Nanobody design against a GNAT family N-acetyltransferase

The target is a GNAT family N-acetyltransferase from an unclassified Acidocella.

Target sequence: MSLTARRAAAADAALLLRLSRDFHLEDGSPLDAAAEATIAHVAAGEPLAPAYILELDGETAGFFILTLGYSVENGGADGFIDDLYLRPELRGRGLGRRAVELAIAAARELGIRALLLEVEAPNQRAYDLYRKMGFTDTKRRLLRQVIAAD

Starting nanobody, numbered sequentially: QVQLVESGGGVVQPGRSLRLSCAASGSISSLHSIGWYRQAPGKQRELVASINVARDTANYADSVKGRFTISRDNSKNTMYLQMNSLKPEDTAVYYCYALSEPLRHSRIDDDGLYWGQGTQVTVSS

Here is the predicted structure of the unmutated complex.
Amino acid sequence: MSLTARRAAAADAALLLRLSRDFHLEDGSPLDAAAEATIAHVAAGEPLAPAYILELDGETAGFFILTLGYSVENGGADGFIDDLYLRPELRGRGLGRRAVELAIAAARELGIRALLLEVEAPNQRAYDLYRKMGFTDTKRRLLRQVIAAD
Amino acid sequence: QVQLVESGGGVVQPGRSLRLSCAASGSISSLHSIGWYRQAPGKQRELVASINVARDTANYADSVKGRFTISRDNSKNTMYLQMNSLKPEDTAVYYCYALSEPLRHSRIDDDGLYWGQGTQVTVSS
Repeated sequence: MSLTARRAAAADAALLLRLSRDFHLEDGSPLDAAAEATIAHVAAGEPLAPAYILELDGETAGFFILTLGYSVENGGADGFIDDLYLRPELRGRGLGRRAVELAIAAARELGIRALLLEVEAPNQRAYDLYRKMGFTDTKRRLLRQVIAAD
Repeated sequence: QVQLVESGGGVVQPGRSLRLSCAASGSISSLHSIGWYRQAPGKQRELVASINVARDTANYADSVKGRFTISRDNSKNTMYLQMNSLKPEDTAVYYCYALSEPLRHSRIDDDGLYWGQGTQVTVSS
């Protein structure tokens, strides 16, 4: 049996929240109340952040979230793979590559012309995998500024 | 590379306590996070508790909050899970884990993630 993806619906809100909690607890960085509210909003159908449930043999395997944008440089709709999670017992079995393929397929269905992701600088192994899958290195740095209200 | 060895599992009656240990082959103070997963027969592996090493904060799954306590002793490179008020639904193989670096945005393979072999905990009357 192979890994499949389905679009998350409002009925999946509790599942998506649980998977996100597991993801962040494993990292030792639990979700705060604002992050949990954001996950609930995503599950309720945020148009800019479609979420997908990954399934293996009818069992929940993980999830991913795409965040959508519109890019002059990329000629239309673009997006990021924002979160991508597999349950730990499913890792190390080649299913990670399959999960990325499913995200690309979801992007195609959404009309996304360019799909982006981030790879931590020391993670050469993931970088090499994504290059082999057809992602190209933009050779740009991604910088973030938190925008406070005022 | 970090080697992890669990001990302390066993068979106990409901309401009793167990303390699990996980000895690491190297320094646990340099890791990103450490903790415990468990897997009951026929169920998916679930996180039980974790420590963010830099912040020294413990986090718990709702199902064990108030009953289990995770801790560590850096001088012995060992982490512990004190499990009180055990219930039959706590029956599982318990695995300690260590994460050497944060892998932001995705967790889809085991790079930087180390596992013990597991220790069985059985709670039965």

All structures and binding effects here are computed, not measured.

Round 1. We begin with Y97N, at the base of the binder's CDR3, where the tyrosine packs against target E26 and hydrogen-bonds to its backbone. Introduced into the starting design, our first template, it produces a large predicted loss in binding. No reliable pose emerges. Asparagine is probably too short to replace the ring and its hydroxyl.

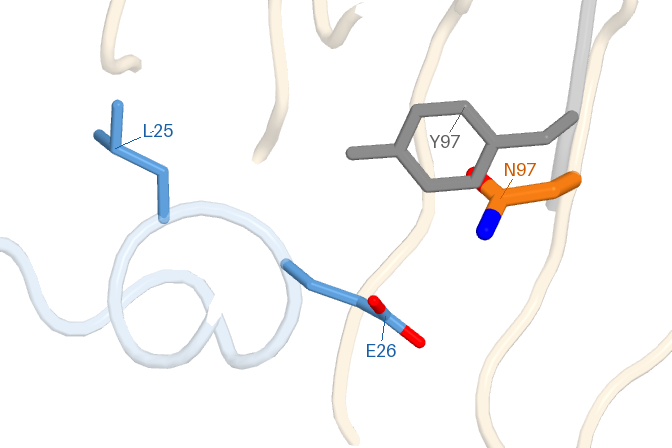
Y97N beside target L25 and E26, with the old side chain gray, the new one orange and target residues blue. In every panel, a dashed line is a polar contact in that particular model; a bond that most other predictions lack is treated as absent in the text.

Round 2. Next comes S33L+N59L+H105Y. In CDR1, S33 hydrogen-bonds to the target's E26 backbone; in CDR2, N59 rests on target L25 and P30; in CDR3, H105 hydrogen-bonds to target D82, L84 and E118. When these edits enter the template, predicted binding is weakened. The pose is uncertain, and we cannot single out a cause.

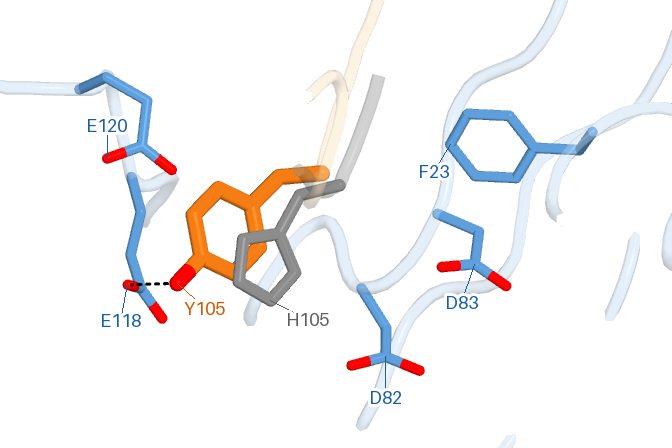
H105Y with target F23, D82, D83, E118 and E120.

Round 3. L103F changes a CDR3 leucine that only grazes target F23, D27 and N123. Should it be adopted, the target is expected to be held more tightly. The phenylalanine packs against target F23, H24 and D27, and its backbone hydrogen-bonds to D27. The ring plausibly fills spare room, and we carry it forward.

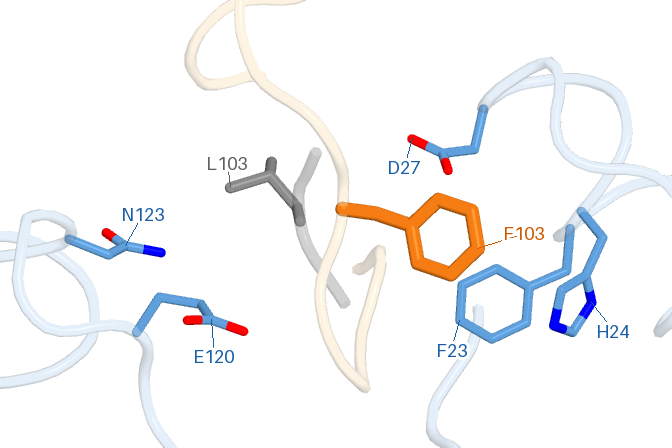
L103F with target F23, H24, D27, E120 and N123.

Round 4. Now take S33K+S106E+D110P. S33 bonds to the target's E26 backbone, while in CDR3, S106 lies against target L84 and D110 brushes R91 and G92. The prediction: likely a far poorer binder than the template. There is no dependable pose. New charges in close quarters or a loop stiffened by proline could be responsible.

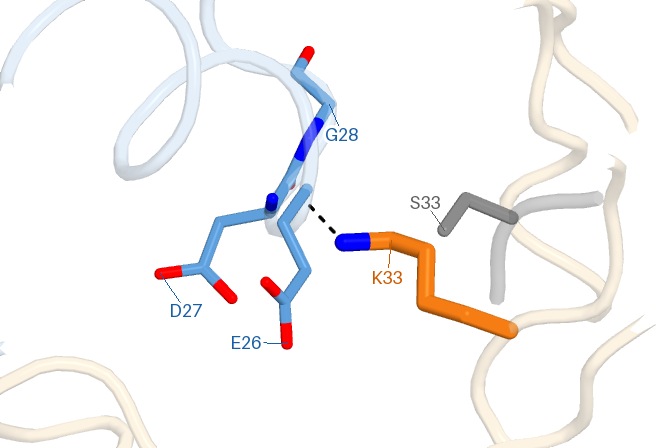
S33K near target E26, D27 and G28.

Round 5. L113E replaces a leucine late in CDR3 that hardly reaches target E26 and R91. Introduced into the template, it produces a predicted gain in binding. The glutamate forms a salt bridge with R91, which apparently outweighs having the negative E26 nearby. Binder L99 and E101 also gain packing, while R104 and S106 lose some. E113 stays.

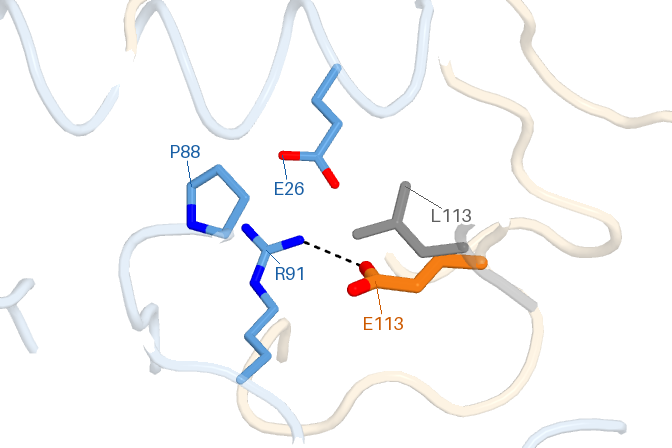
L113E with target E26, P88 and R91.

Round 6. L99I alters a CDR3 leucine that now leans on target E26. When it is introduced, modelled binding is left essentially unchanged. Isoleucine makes only glancing contact, suggesting that this packing contributes little. We keep leucine.

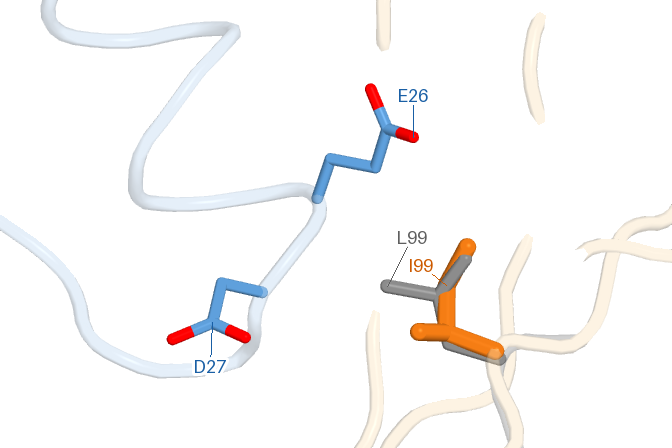
L99I beside target E26 and D27.

Round 7. In L99T+S106P+E113Q, the outgoing residues pack on target E26, hydrogen-bond to Y130 and pair with R91, respectively. Should these edits be adopted, the model has the target held more weakly. Threonine scarcely meets E26, proline packs on L84 without the Y130 bond, and glutamine touches R91 without a salt bridge. Binder H105 also loses its backbone bond to target L84. Any of these losses may contribute.

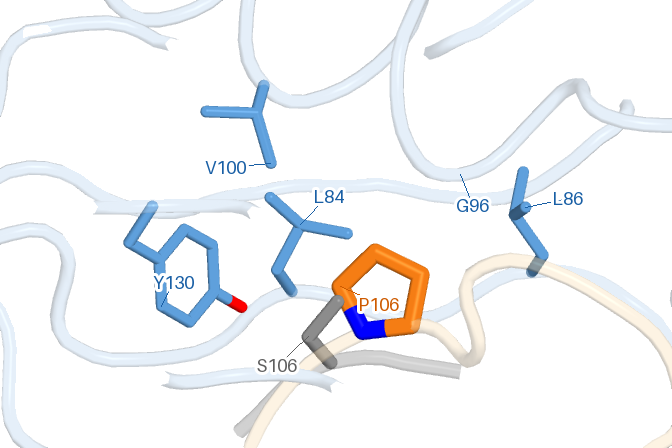
S106P with target L84, L86, G96, V100 and Y130, the old binder overlaid on the new pose.

Round 8. E101Y+F103L+R104G reworks the middle of CDR3. E101 touches target P122, F103 contacts D27 and N123, and R104 forms a salt bridge with D27 but sits near the target's positive R144. The prediction: likely a better binder than the template. Tyrosine spreads across target E120, P122 and N123, while the restored leucine packs on F23, E26 and D27. Glycine gives up the salt bridge but removes the repulsion, and may let the loop resettle. The credit cannot be divided, and all three go forward.

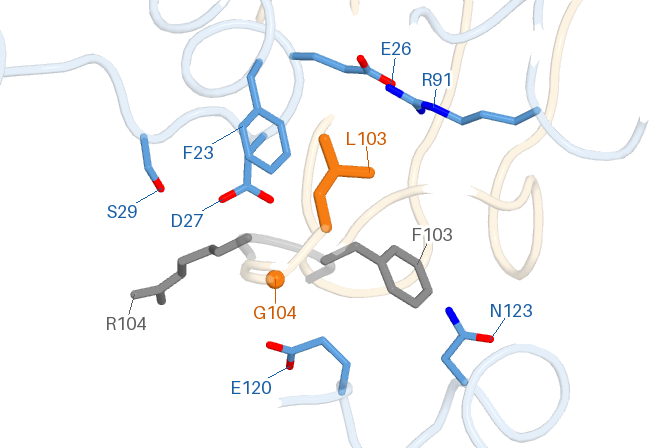
F103L+R104G with target F23, E26, D27, S29, R91, E120 and N123.

Round 9. Y97V+L99G+S106G shrinks two residues that press on target E26 and a serine now loosely near I81, L84 and Y130. Introduced into the template, the set produces a large predicted loss in binding. None of the new residues keeps a stable contact, the pose shifts, and binder H32 lets go of target D27. Losing Y97 is a plausible cause, given round 1.

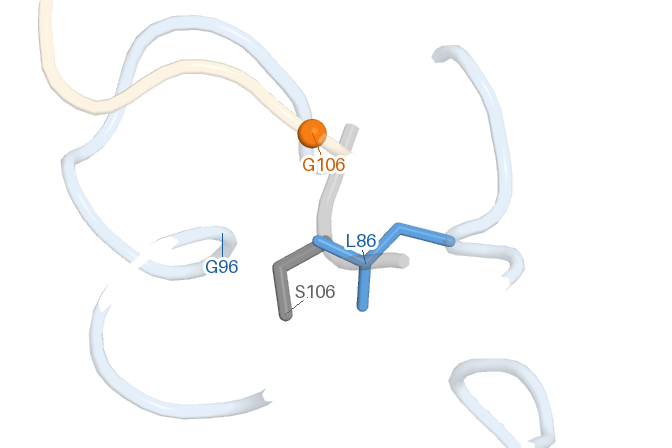
S106G near target L86 and G96, the old binder overlaid on the new pose.

Round 10. R107N changes a CDR3 residue that packs against target R91 and pairs its backbone with those of L84 and L86. When it is introduced, computed binding stays about the same. Asparagine holds no lasting contact, though binder S33, P102 and L103 gain packing. The contacts do not really explain the tie, and we retain arginine.

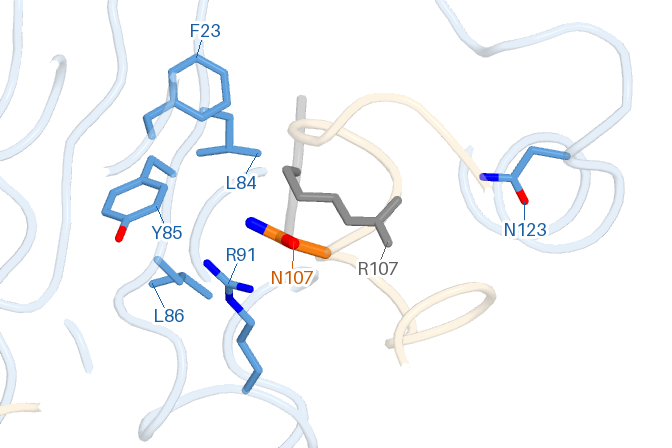
R107N with target F23, L84, Y85, L86, R91 and N123.

Round 11. S50D replaces a CDR2 serine that hydrogen-bonds to the backbone of target L25. Should it be adopted, the target is predicted to be held far more weakly. The model finds no convincing pose. Aspartate normally cannot donate a hydrogen bond to a backbone carbonyl, and its charge near target E26 is probably unwelcome.

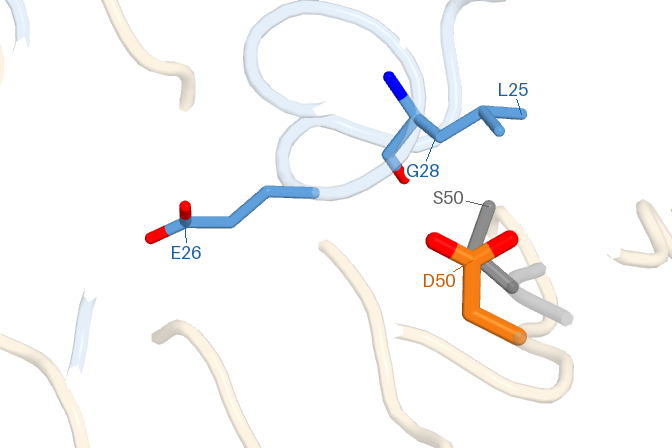
S50D beside target L25, E26 and G28.

Round 12. Consider S33N+D110W+D111T. S33 bonds to the target's E26 backbone, D110 now packs on R91 and forms a salt bridge with R125, and D111 touches N123. The prediction: likely a much poorer binder than the template. With no trustworthy pose, we can only suspect the loss of negative charge near the target's arginines, or tryptophan's bulk.

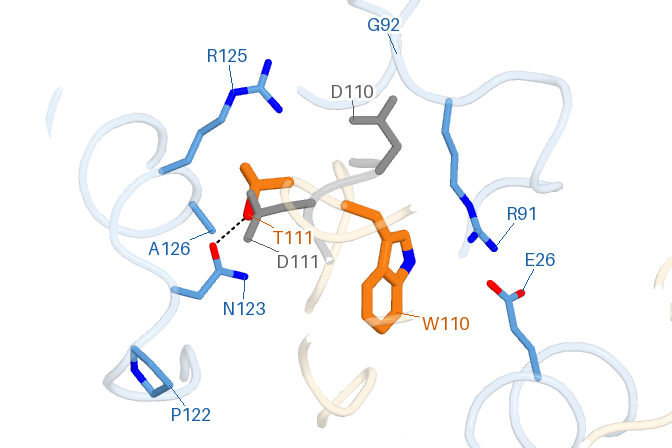
D110W+D111T with target E26, R91, G92, P122, N123, R125 and A126.

Round 13. Y97H+I108V+D110Y edits the tyrosine on target E26, a CDR3 isoleucine nestled against L84, G96 and Y130, and the aspartate paired with R125. Introduced into the template, these edits produce a steep loss in modelled binding. The pose is again unresolved. Replacing Y97 may be enough, though valine also offers less hydrophobic surface and the salt bridge cannot survive.

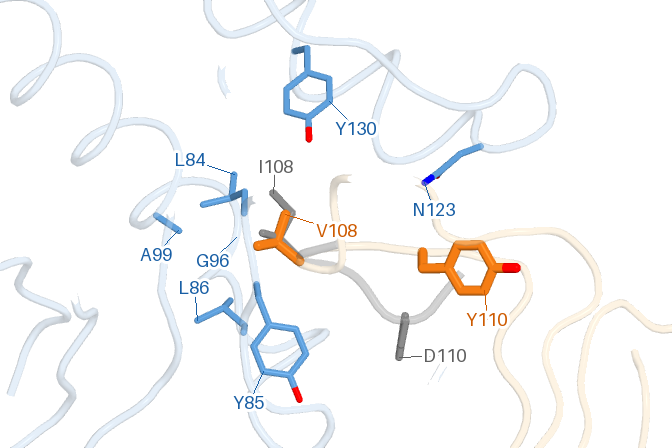
I108V+D110Y with target L84, Y85, L86, G96, A99, N123 and Y130.

Round 14. S33V+S106T+I108L changes the serine bonded to target E26, the serine loosely near L84, and the isoleucine against L84, G96 and Y130. When they are introduced, predicted binding is weakened. Threonine packs on L84 and hydrogen-bonds to Y130, while leucine trades Y130 for L86. Valine touches target D27 but cannot keep the E26 bond, and framework Y37 loses E26 too. That loosened grip may explain the result.

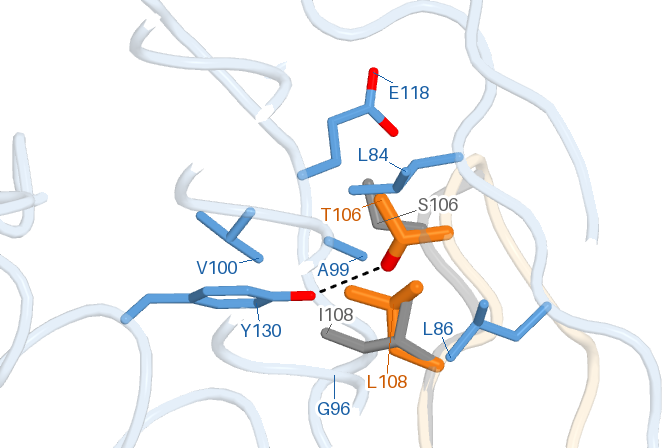
I108L+S106T with target L84, L86, G96, A99, V100, E118 and Y130.

Round 15. In H105R+S106T+I108F, the outgoing histidine bonds to the backbones of target D82 and L84, the serine makes only faint contacts, and the isoleucine meets L84, G96 and Y130. Should these edits be adopted, we expect the target to be held more tightly. Arginine forms salt bridges with target D82 and E118. Threonine packs on I81 and L84 and hydrogen-bonds to Y130 and the E118 backbone. Phenylalanine reaches L86, G96, V100, A126, L129 and Y130. Matching charge and a fuller hydrophobic pocket probably both help, though no edit is isolated. We keep all three.

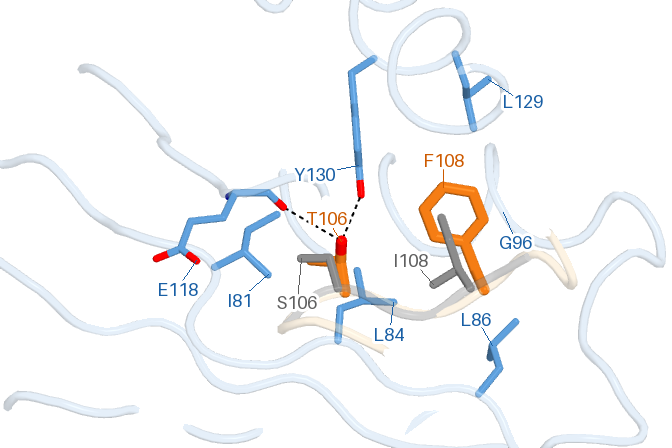
I108F+S106T with target I81, L84, L86, G96, E118, L129 and Y130.

This gives the best design, E101Y+R104G+H105R+S106T+I108F+L113E relative to the start. It has a confidently modelled interface and is predicted to bind far better.

Final sequence: QVQLVESGGGVVQPGRSLRLSCAASGSISSLHSIGWYRQAPGKQRELVASINVARDTANYADSVKGRFTISRDNSKNTMYLQMNSLKPEDTAVYYCYALSYPLGRTRFDDDGEYWGQGTQVTVSS

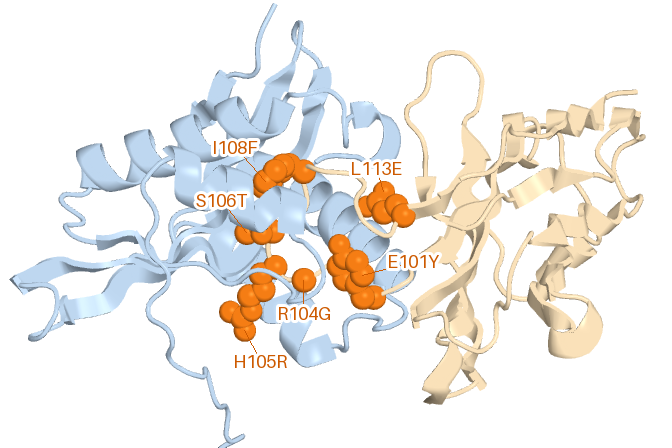
The final complex, target pale blue and binder pale orange, with side chains that differ from the start as orange spheres.

So what does this target want? Around target L25 to D27, the predictions favor neutral hydrogen-bonding residues: binder Y97 and S50, supported by H32, S33 and Y37. Along CDR3, they favor a positive residue at 105 for target D82 and E118, a small hydroxyl at 106, and an aromatic at 108 for the hydrophobic pocket, with tyrosine at 101 and glycine at 104. The evidence for these CDR3 choices comes from combined edits. Acidic residues at binder 110 and 113 suit target R125 and R91, while 99 and 107 tolerate some change.

The predictions argue against shrinking Y97 or placing an acid at binder 50. More tentatively, avoid replacing S33 or D110, since every combination that does so fares worse in the model.